A lone histidine in a short helix stands out at the largely polar binding site of this target, a DUF4352 domain-containing protein from Halobacteria. The binder is a miniprotein of 83 residues. All structures and binding outcomes here are computer predictions, not measurements.

Target sequence: MAGCSGTSESPGGGGNETVAAEDPSAGVTSRQSLRMTVGESVAGSEWTSIAAEYPREHFTLQSAQHEELSLGVDTTGDGTVNESFDESNVSGANNNAYSFNIGLDTGYELQQGDVVVVEYPAVDNPDEAGEYEVDLTLNDEQSATGTLSIQ

Starting binder: GLKIKFNVLYEAIDVKTGEIKYLVVVKEGPSKYALLYDKNGNLEKRWPYEEIEISSYKNGTVILTPPDPNDPPLFIVRKLREV

Structure prediction before any mutation:
């Protein structure tokens, strides 16, 4: 409490803007889990896309089949997904070596405080342990940075 | 649906000409490449992986888009084998 952190002291990946590898070991290929809190700029709009950009010198993204994606919303912020979507809601999945962009047709109106939760099937972790920043973009409008720990 | 995995050979079709080609994505030390071979096994293109885009559509179609607009996109047809 005395440490008086400013308004944005949230570590880059604090509870609601996180990126985590299912297997965070250096040098392995792992499924990725990404979380992003819905803010004012996109609240009230249908969830139509989610994108991520990884540090291009350290990560390699593999392509994804639509059914390999996990797509959901935690509407209470308690860590539990309670609105789920599947491959029928994916309009397209695009990637290059360091980024992905998933287009969606969810019909779901985002609410402020929702947490979108996305899993991407295959990302090659860096050979070095460390903290890495992943840039997330929701609906091409709201951007945030998540922190990914590789051990 | 298909996906493009590293060290897997795929049959592909040049979208402009209909010609059959063969594609593999490989790691060569720290670098990664998409390698395109003609029907005779001759290397035609060697694209840095960071310069290509892979698009997976709702109907199961997978397209690789090369970095040079003069290089036609490739429709990925089937997995052939691991290499």
């Amino acid at each position: 409490m005395a440490g008086c952190s400013g308004t944005s002291e949230s570590p880059g990946g604090g509870g609601n803007e996180t990126v985590a590898a299912e297997d965070p070991s250096a040098g392995v290929t792992s499924r990725q889990s990404l979380r992003m809190t819905v803010g004012e700029s996109v609240a009230g709009s249908e969830w139509t896309s989610i994108a991520a950009e990884y540090p291009r010198e350290h990560f390699t993204l593999q392509s994804a089949q639509h059914e390999e994606l996990s797509l959901g919303v935690d509407t209470t912020g308690d860590g539990t997904v309670n609105e789920s979507f599947d491959e029928s809601n994916v309009s397209g999945a695009n990637n290059n070596a360091y980024s992905f962009n998933i287009g969606l047709d969810t019909g779901y109106e985002l609410q402020q405080g929702d947490v979108v939760v996305v899993e991407y099937p295959a990302v090659d972790n860096p050979d070095e342990a460390g903290e890495y920043e992943v840039d997330l973009t929701l609906n091409d409008e709201q951007s945030a940075t998540g922190t990914l720990s590789i051990q | 649906g298909l996906k493009i995995k590293f060290n897997v050979l795929y049959e592909a079709i040049d979208v402009k000409t209909g010609e059959i080609k063969y594609l593999v994505v490989v790691k060569e030390g720290p670098s990664k490449y998409a390698l395109l071979y003609d029907k005779n096994g001759n290397l035609e293109k060697r694209w840095p992986y960071e310069e290509i885009e892979i698009s997976s559509y709702k109907n199961g179609t997978v397209i690789l888009t090369p970095p040079d607009p003069n290089d036609p996109p490739l429709f990925i047809v089937r997995k052939l084998r691991e290499v």

Each variant is built on and compared with the reference, the best design so far. Replacements are always in the binder, and residues of the target are identified as such.

## Variant 1

Problem: With tyrosine in place of Lys3 and aspartate in place of Glu28, does the binder gain or lose predicted affinity?

Solution: It gains, and becomes the reference. In its loop, Tyr3 still rests against target Gln65 but gives up the lysine's salt bridge to target Glu68. Position 28 stays off the interface. Elsewhere, binder Ser56 and Lys58 settle against target His66 and Ser88, respectively, which may offset the lost charge pair.

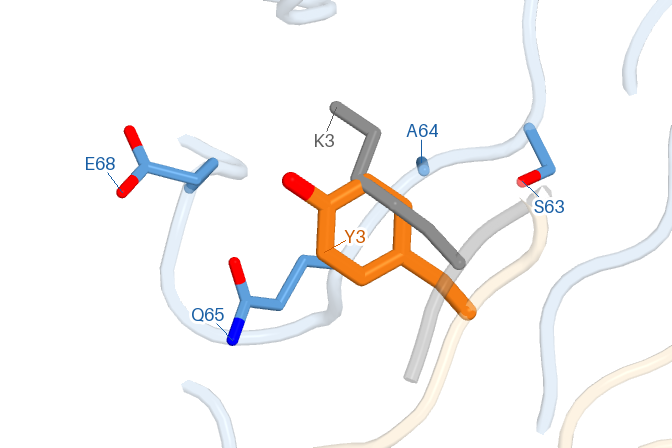
Tyrosine (orange) in place of Lys3 (gray), with target Ser63, Gln65 and Glu68 (blue). In every panel, a dashed line is a polar contact in that particular model; the text counts only contacts that most of the models share.

## Variant 2

Problem: Would you keep or drop a variant with leucine in place of Ile4 and isoleucine in place of both Lys32 and Lys58?

Solution: Drop it; predicted binding suffers. Position 4 loses its backbone hydrogen bond to target Ser63, position 32 its bond to target Thr60, and position 58 its bonds to the target backbone at Ser88 and Ser91. Hydrocarbon side chains cannot donate hydrogen bonds as lysine does, which probably contributes.

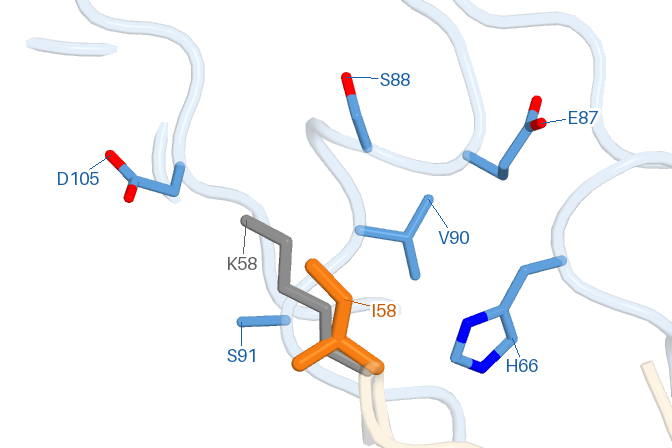
Isoleucine in place of Lys58, with target His66, Ser88 and Ser91.

## Variant 3

Problem: If we put lysine in place of Tyr3, phenylalanine in place of Val26 and valine in place of Ile52, do we lose predicted affinity?

Solution: No, we gain it, and this becomes the reference. Lys3 recovers the salt bridge to target Glu68 and adds a hydrogen bond to the target's Ser63 backbone. Strand residue Phe26 makes no lasting target contact, though its neighbor Lys27 now leans on target Thr60. Val52, like isoleucine, only grazes the target. The restored charge pair plausibly helps, but its share cannot be separated.

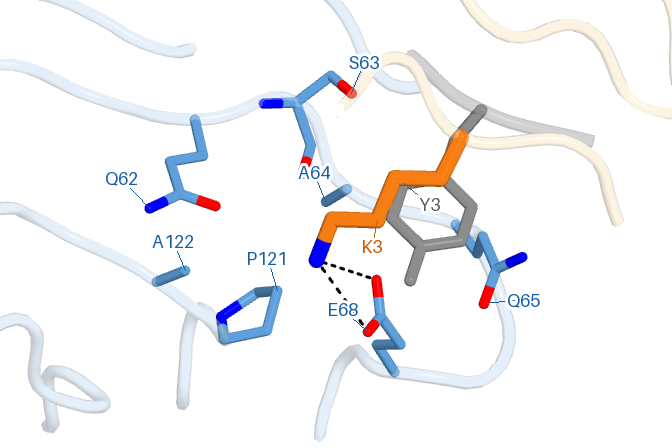
Lysine in place of Tyr3, with target Ser63, Gln65 and Glu68.

## Variant 4

Problem: Is a variant with glutamate in place of Lys32 and isoleucine in place of Tyr49 worth synthesizing if the goal is higher predicted affinity?

Solution: No, it is predicted to bind far worse. From its loop, Tyr49 lies against target Thr60 and Ala97 and hydrogen-bonds to target Asn95 and the Leu61 backbone. Isoleucine, shorter and without a hydroxyl, keeps only the Ala97 contact. Glu32 still bonds to target Thr60 but no longer rests against it. Stripping this patch likely explains much of the loss.

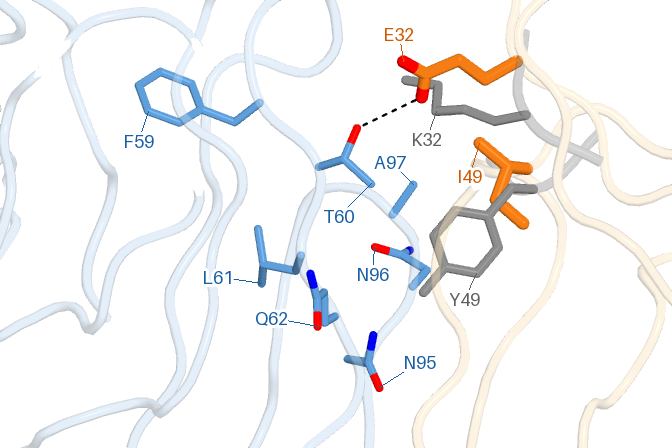
Isoleucine in place of Tyr49 and glutamate in place of Lys32, with target Thr60, Leu61, Asn95 and Ala97.

## Variant 5

Problem: Are histidine in place of Glu50, leucine in place of Tyr57 and glutamate in place of Lys58 predicted to harm binding?

Solution: Yes, the prediction is worse. His50 loosens the contact with target Ala97. Leu57 gains a backbone hydrogen bond to target His66, and Glu58 pairs with the target's Ser91 backbone, but the bond to the target's Ser88 backbone disappears. A carboxylate cannot donate to a backbone carbonyl, which may be part of the cost.

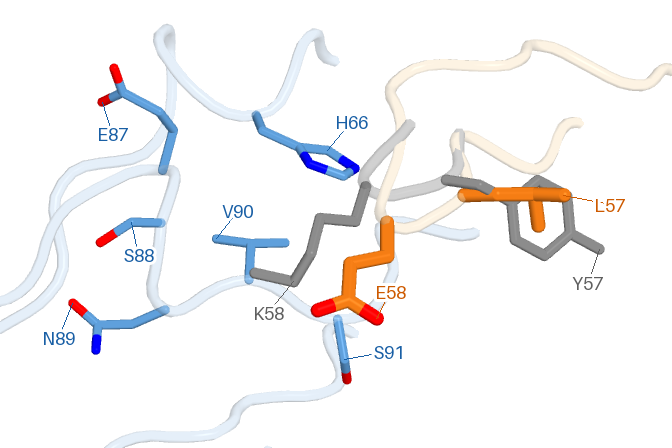
Glutamate in place of Lys58 and leucine in place of Tyr57, with target His66, Ser88 and Ser91.

## Variant 6

Problem: Does predicted affinity rise or fall with asparagine in place of Lys27 and isoleucine in place of Tyr49?

Solution: It falls sharply. Short, neutral Asn27 loses both the salt bridge to target Asp124 and the contact with target Thr60. Ile49 again forfeits the tyrosine's hydrogen bonds and merely brushes target Ala97. A second large loss with Ile49 points toward that position, though it is never changed alone.

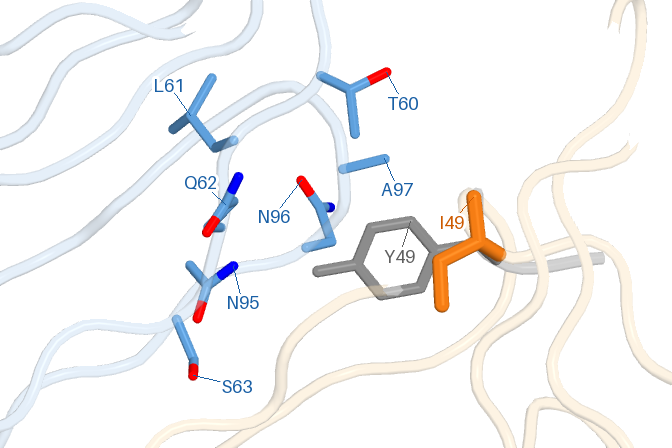
Isoleucine in place of Tyr49, with target Thr60, Leu61, Asn95 and Ala97.

## Variant 7

Problem: Would you keep or drop alanine in place of Val52 together with tryptophan in place of Tyr57?

Solution: Drop them; predicted binding suffers badly. Before and after, position 52 only skims target Asn95 and Asn96, and position 57 target His66 and Ser91, so the contacts offer no explanation. Both lie in the binder strand that pairs with the target, and their changed sizes may disturb its support.

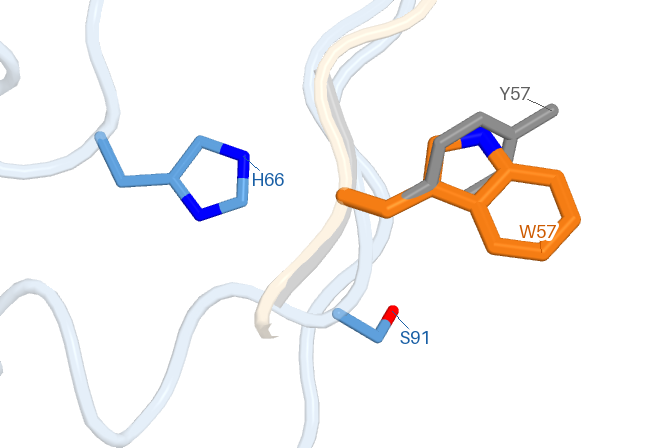
Tryptophan in place of Tyr57, with target His66 and Ser91.

## Variant 8

Problem: If we put valine in place of Leu2 and isoleucine in place of Val52, do we lose predicted affinity?

Solution: No, it stays about level, and the reference stands. Both replacements exchange similar hydrocarbon side chains at the edge of the interface, near target Gln65 and Asn95, respectively. Binder Lys27 and Lys32 loosen their hold on target Thr60, at no evident cost.

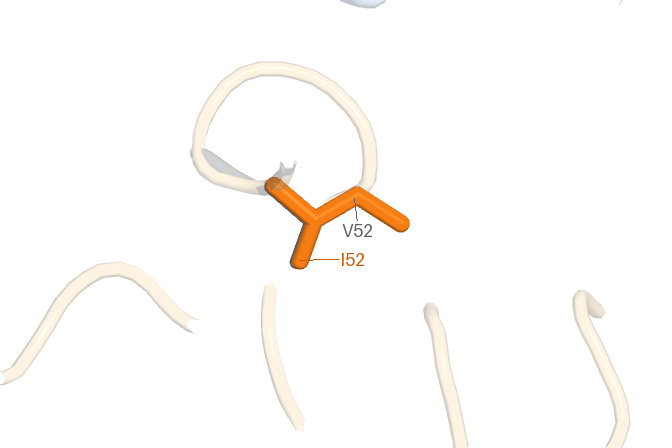
Isoleucine in place of Val52, with no target residue near enough to show.

## Variant 9

Problem: For higher predicted affinity, is it worth making a variant with threonine in place of each of Phe6, Tyr57 and Lys58?

Solution: No, it is predicted to bind worse. The loop residue Phe6 lies across target Thr60 and Gln62, and threonine trades that broad contact for a hydrogen bond to target Asp124. Thr57 remains peripheral, while Thr58 loses the bond to the target's Ser88 backbone. These small side chains seem to cover too little surface.

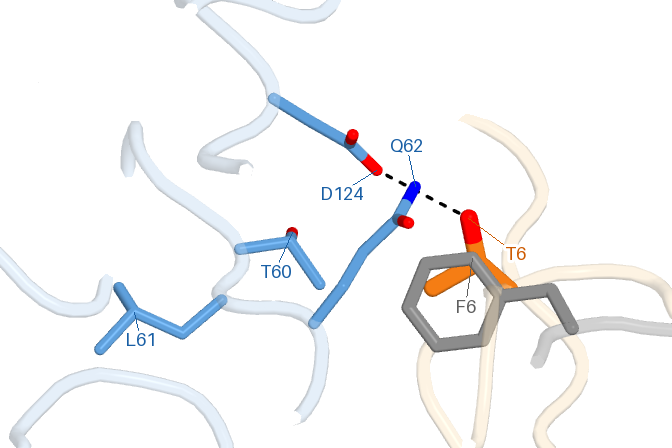
Threonine in place of Phe6, with target Thr60, Gln62 and Asp124.

## Variant 10

Problem: Are arginine in place of Ile4, tyrosine in place of Phe6 and phenylalanine in place of Tyr49 expected to harm binding?

Solution: Yes, the predicted harm is large. Arg4 loses the backbone bond to target Ser63, and Tyr6 hydrogen-bonds to target Gln62 instead of lying across it and Thr60. Phe49 retains target Ala97 but loses Thr60 and the bonds to Leu61 and Asn95. The ring alone apparently cannot do tyrosine's job, although all three replacements may contribute.

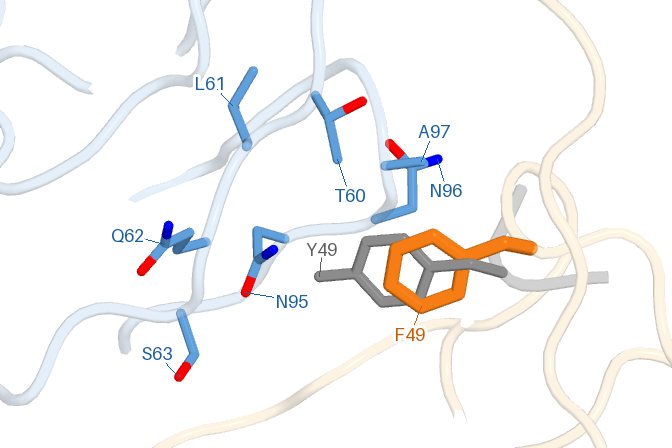
Phenylalanine in place of Tyr49, with target Thr60, Leu61, Asn95 and Ala97.

## Variant 11

Problem: With aspartate in place of both Glu53 and Asn59, does the binder gain or lose predicted affinity?

Solution: It loses. Either acid at strand position 53 makes only glancing contact around target Asn95, and loop position 59 stays clear of the target. The contacts do not account for the decline.

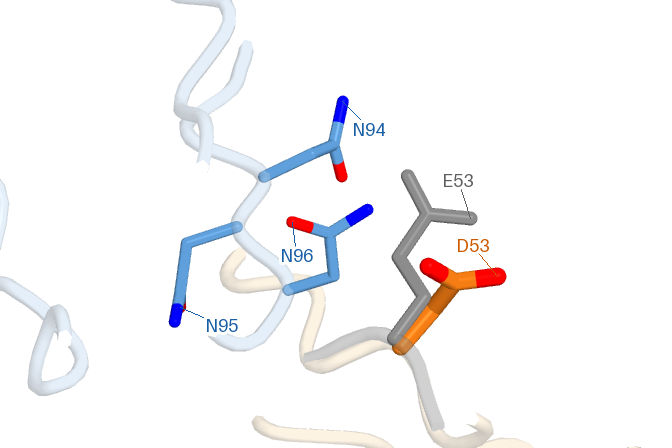
Aspartate in place of Glu53, with target Asn94, Asn95 and Asn96.

## Variant 12

Problem: Would you keep or drop glutamate in place of Pro48 together with aspartate in place of Asn59?

Solution: Either way; predicted binding hardly shifts, so the reference stays. Neither position engages the target. Since Asp59 is tolerated here, Asp53 is the likelier cause of the previous loss, perhaps because aspartate suits a strand less well than glutamate does.

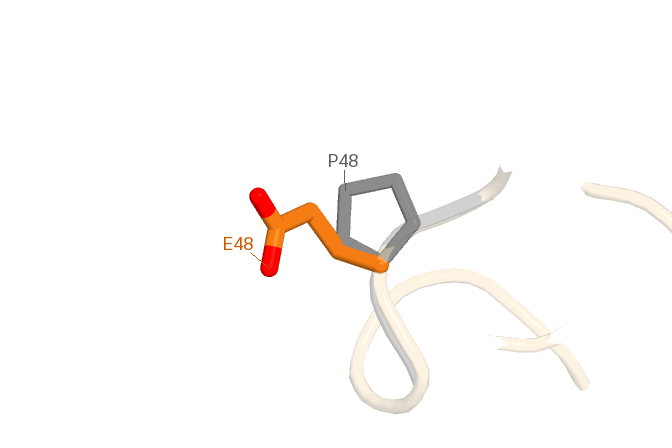
Glutamate in place of Pro48, with no target residue close enough to appear.

## Variant 13

Problem: If we put phenylalanine in place of Tyr57, alanine in place of Pro67 and arginine in place of Phe75, do we lose predicted affinity?

Solution: No, we gain it, and all three enter the reference. Phe57 brushes target His66 much as tyrosine does, while loop position 67 and strand position 75 lie off the interface. No new contact explains the gain, which may arise within the binder's own fold.

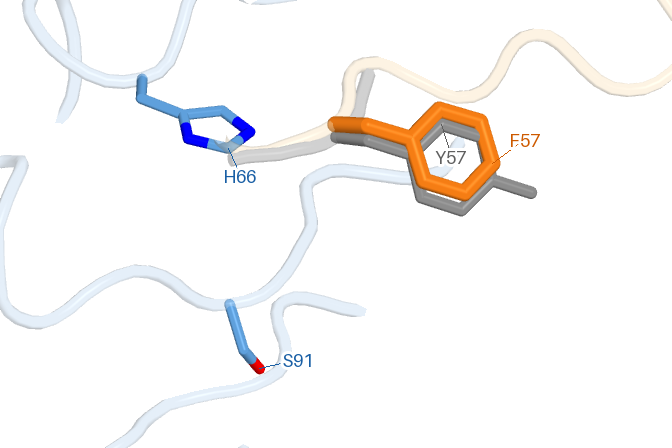
Phenylalanine in place of Tyr57, with target His66 and Ser91.

## Variant 14

Problem: Is a variant with glutamine in place of Leu2 and histidine in place of Phe6 worth synthesizing if the goal is higher predicted affinity?

Solution: No, it is expected to bind worse. Position 2 remains marginal beside target Gln65. His6 keeps the contact with target Gln62 but loses Thr60, suggesting that a smaller, more polar ring covers this loop less well.

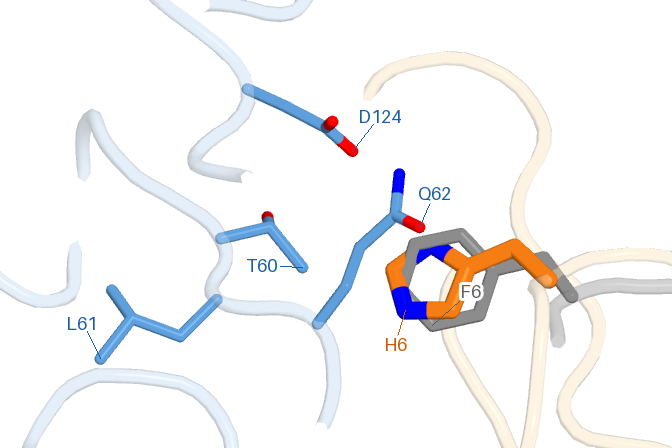
Histidine in place of Phe6, with target Thr60 and Gln62.

## Variant 15

Problem: Are leucine in place of Glu53 and tyrosine in place of Ile54 predicted to harm binding?

Solution: Yes, the prediction worsens. Leu53 gains contact with target Asn95. Tyr54 preserves the backbone pairing with that residue but loses isoleucine's fit against target Ser63, and binder Lys3 also loses its bond there. The bulky ring may be a poor match for this spot.

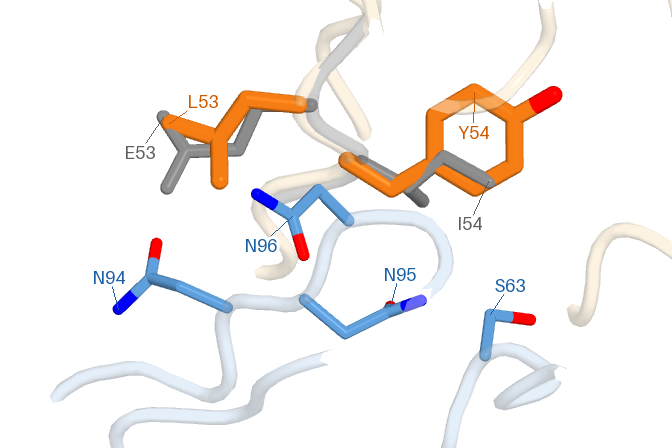
Tyrosine in place of Ile54 and leucine in place of Glu53, with target Ser63 and Asn95.

## Variant 16

Problem: Does predicted affinity rise or fall with isoleucine in place of Phe6 and leucine in place of Ile54?

Solution: It falls steeply. Ile6 still meets target Thr60 and Gln62, and Leu54 keeps target Ser63 while lying closer against Asn95, so the local contacts do not explain it. Binder Gly1 and Lys3 do slip from target Gln65, hinting that altered side-chain shapes shift the binder's N-terminal loop.

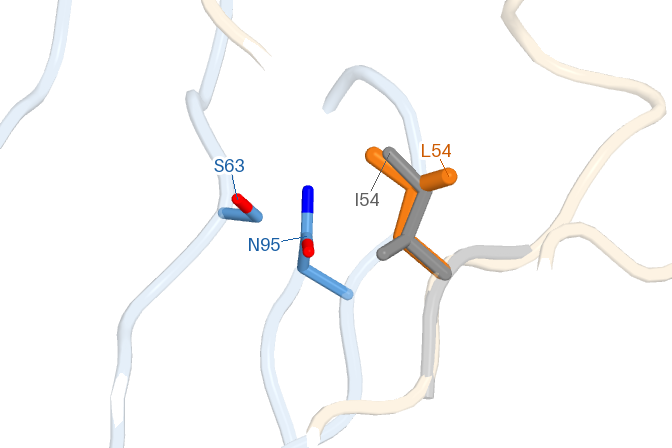
Leucine in place of Ile54, with target Ser63 and Asn95.

## Variant 17

Problem: Would you keep or drop glutamine in place of Val52 together with threonine in place of Phe57?

Solution: Drop them; predicted binding suffers severely. The complex cannot be modelled reliably, so the new contacts are unknown. Both original residues only graze the target, and making them polar may undermine the strand they belong to.

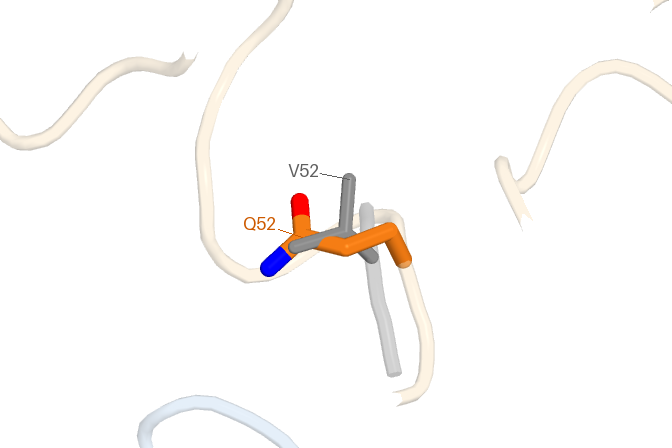
Glutamine in place of Val52, with no target residue in drawing range.

## Variant 18

Problem: If we put valine in place of Phe26, glutamate in place of Asp28 and tyrosine in place of Phe57, do we lose predicted affinity?

Solution: Yes, it falls. All three return to their starting identities with little change in their own contacts. Binder Lys27 no longer leans on target Thr60, so its strand neighbors may help position it, though variant 8 loses that contact without penalty.

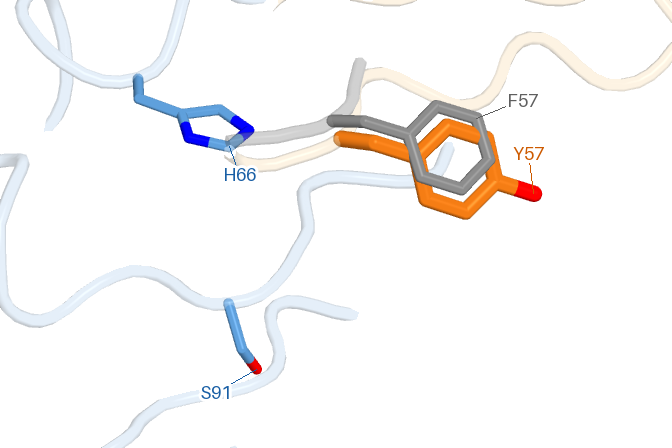
Tyrosine in place of Phe57, with target His66 and Ser91.

## Variant 19

Problem: For higher predicted affinity, is it worth making a variant with alanine in place of Gly1, methionine in place of Tyr49 and tyrosine in place of Lys58?

Solution: No, it is predicted to bind much worse. Ala1 loses the backbone bond to target Gln65, and Tyr58 the bonds to the target backbone at Ser88 and Val90. Met49 only skims target Asn96 and Ala97. Once again, the loss of Tyr49's ring and hydroxyl is a likely contributor.

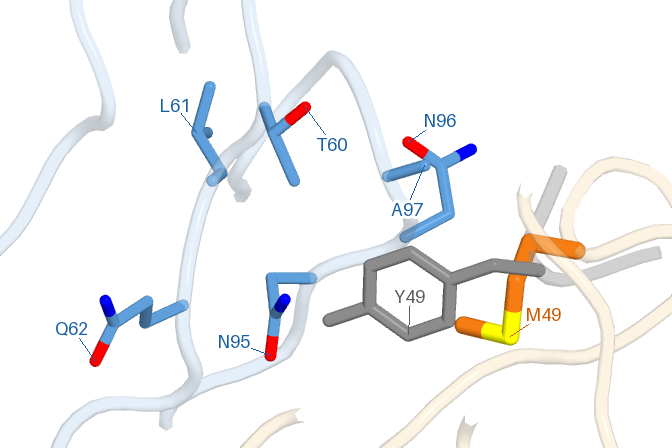
Methionine in place of Tyr49, with target Thr60, Leu61, Asn95 and Ala97.

## The resulting design

Variant 13 is the best overall, with a confidently modelled interface and far better predicted binding than the start. It differs from the start by Phe26, Asp28, Val52, Phe57, Ala67 and Arg75, none of which makes close target contact.

Final binder: GLKIKFNVLYEAIDVKTGEIKYLVVFKDGPSKYALLYDKNGNLEKRWPYEEVEISSFKNGTVILTPADPNDPPLRIVRKLREV

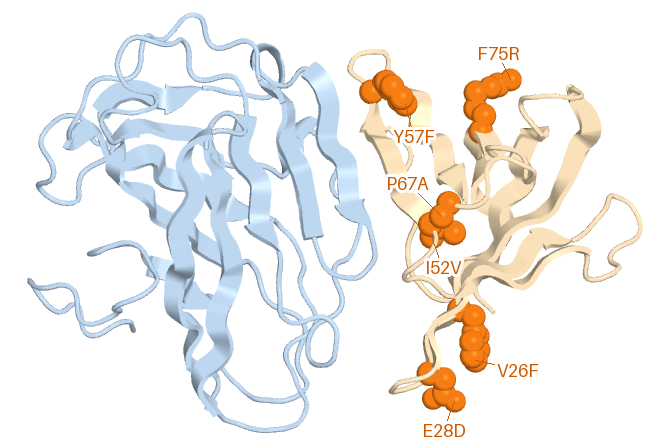
The final complex, with the target pale blue, the binder pale orange and side chains that differ from the start as orange spheres.

## What the target wants

Because the replacements come in groups, each preference is an inference. The predictions most clearly favor tyrosine at binder position 49, with a ring against target Thr60 and Ala97 and hydrogen bonds to target Leu61 and Asn95. They also favor phenylalanine at position 6 across target Thr60 and Gln62, and isoleucine at 54 against target Ser63. Binder residues 54 to 56 run along the target strand from Ala93 to Asn95, with the untested Ser55 and Ser56 supplying hydrogen bonds.

Around this center, the predictions favor long, positively charged hydrogen-bond donors: binder Lys27 for target Asp124, Lys32 for target Thr60, Lys58 for the target backbone at Ser88 and Val90, and, less firmly, Lys3 for target Glu68. Binder Gly1 and Ile4 hold target Gln65 and Ser63 through their backbones. Valine or isoleucine suits position 52, and phenylalanine suits 57.

The predictions argue against replacing binder Tyr49, Phe6 or Ile54, even with close relatives, against giving up the lysines at 27, 32 and 58, and against making positions 52 and 57 polar or very different in size.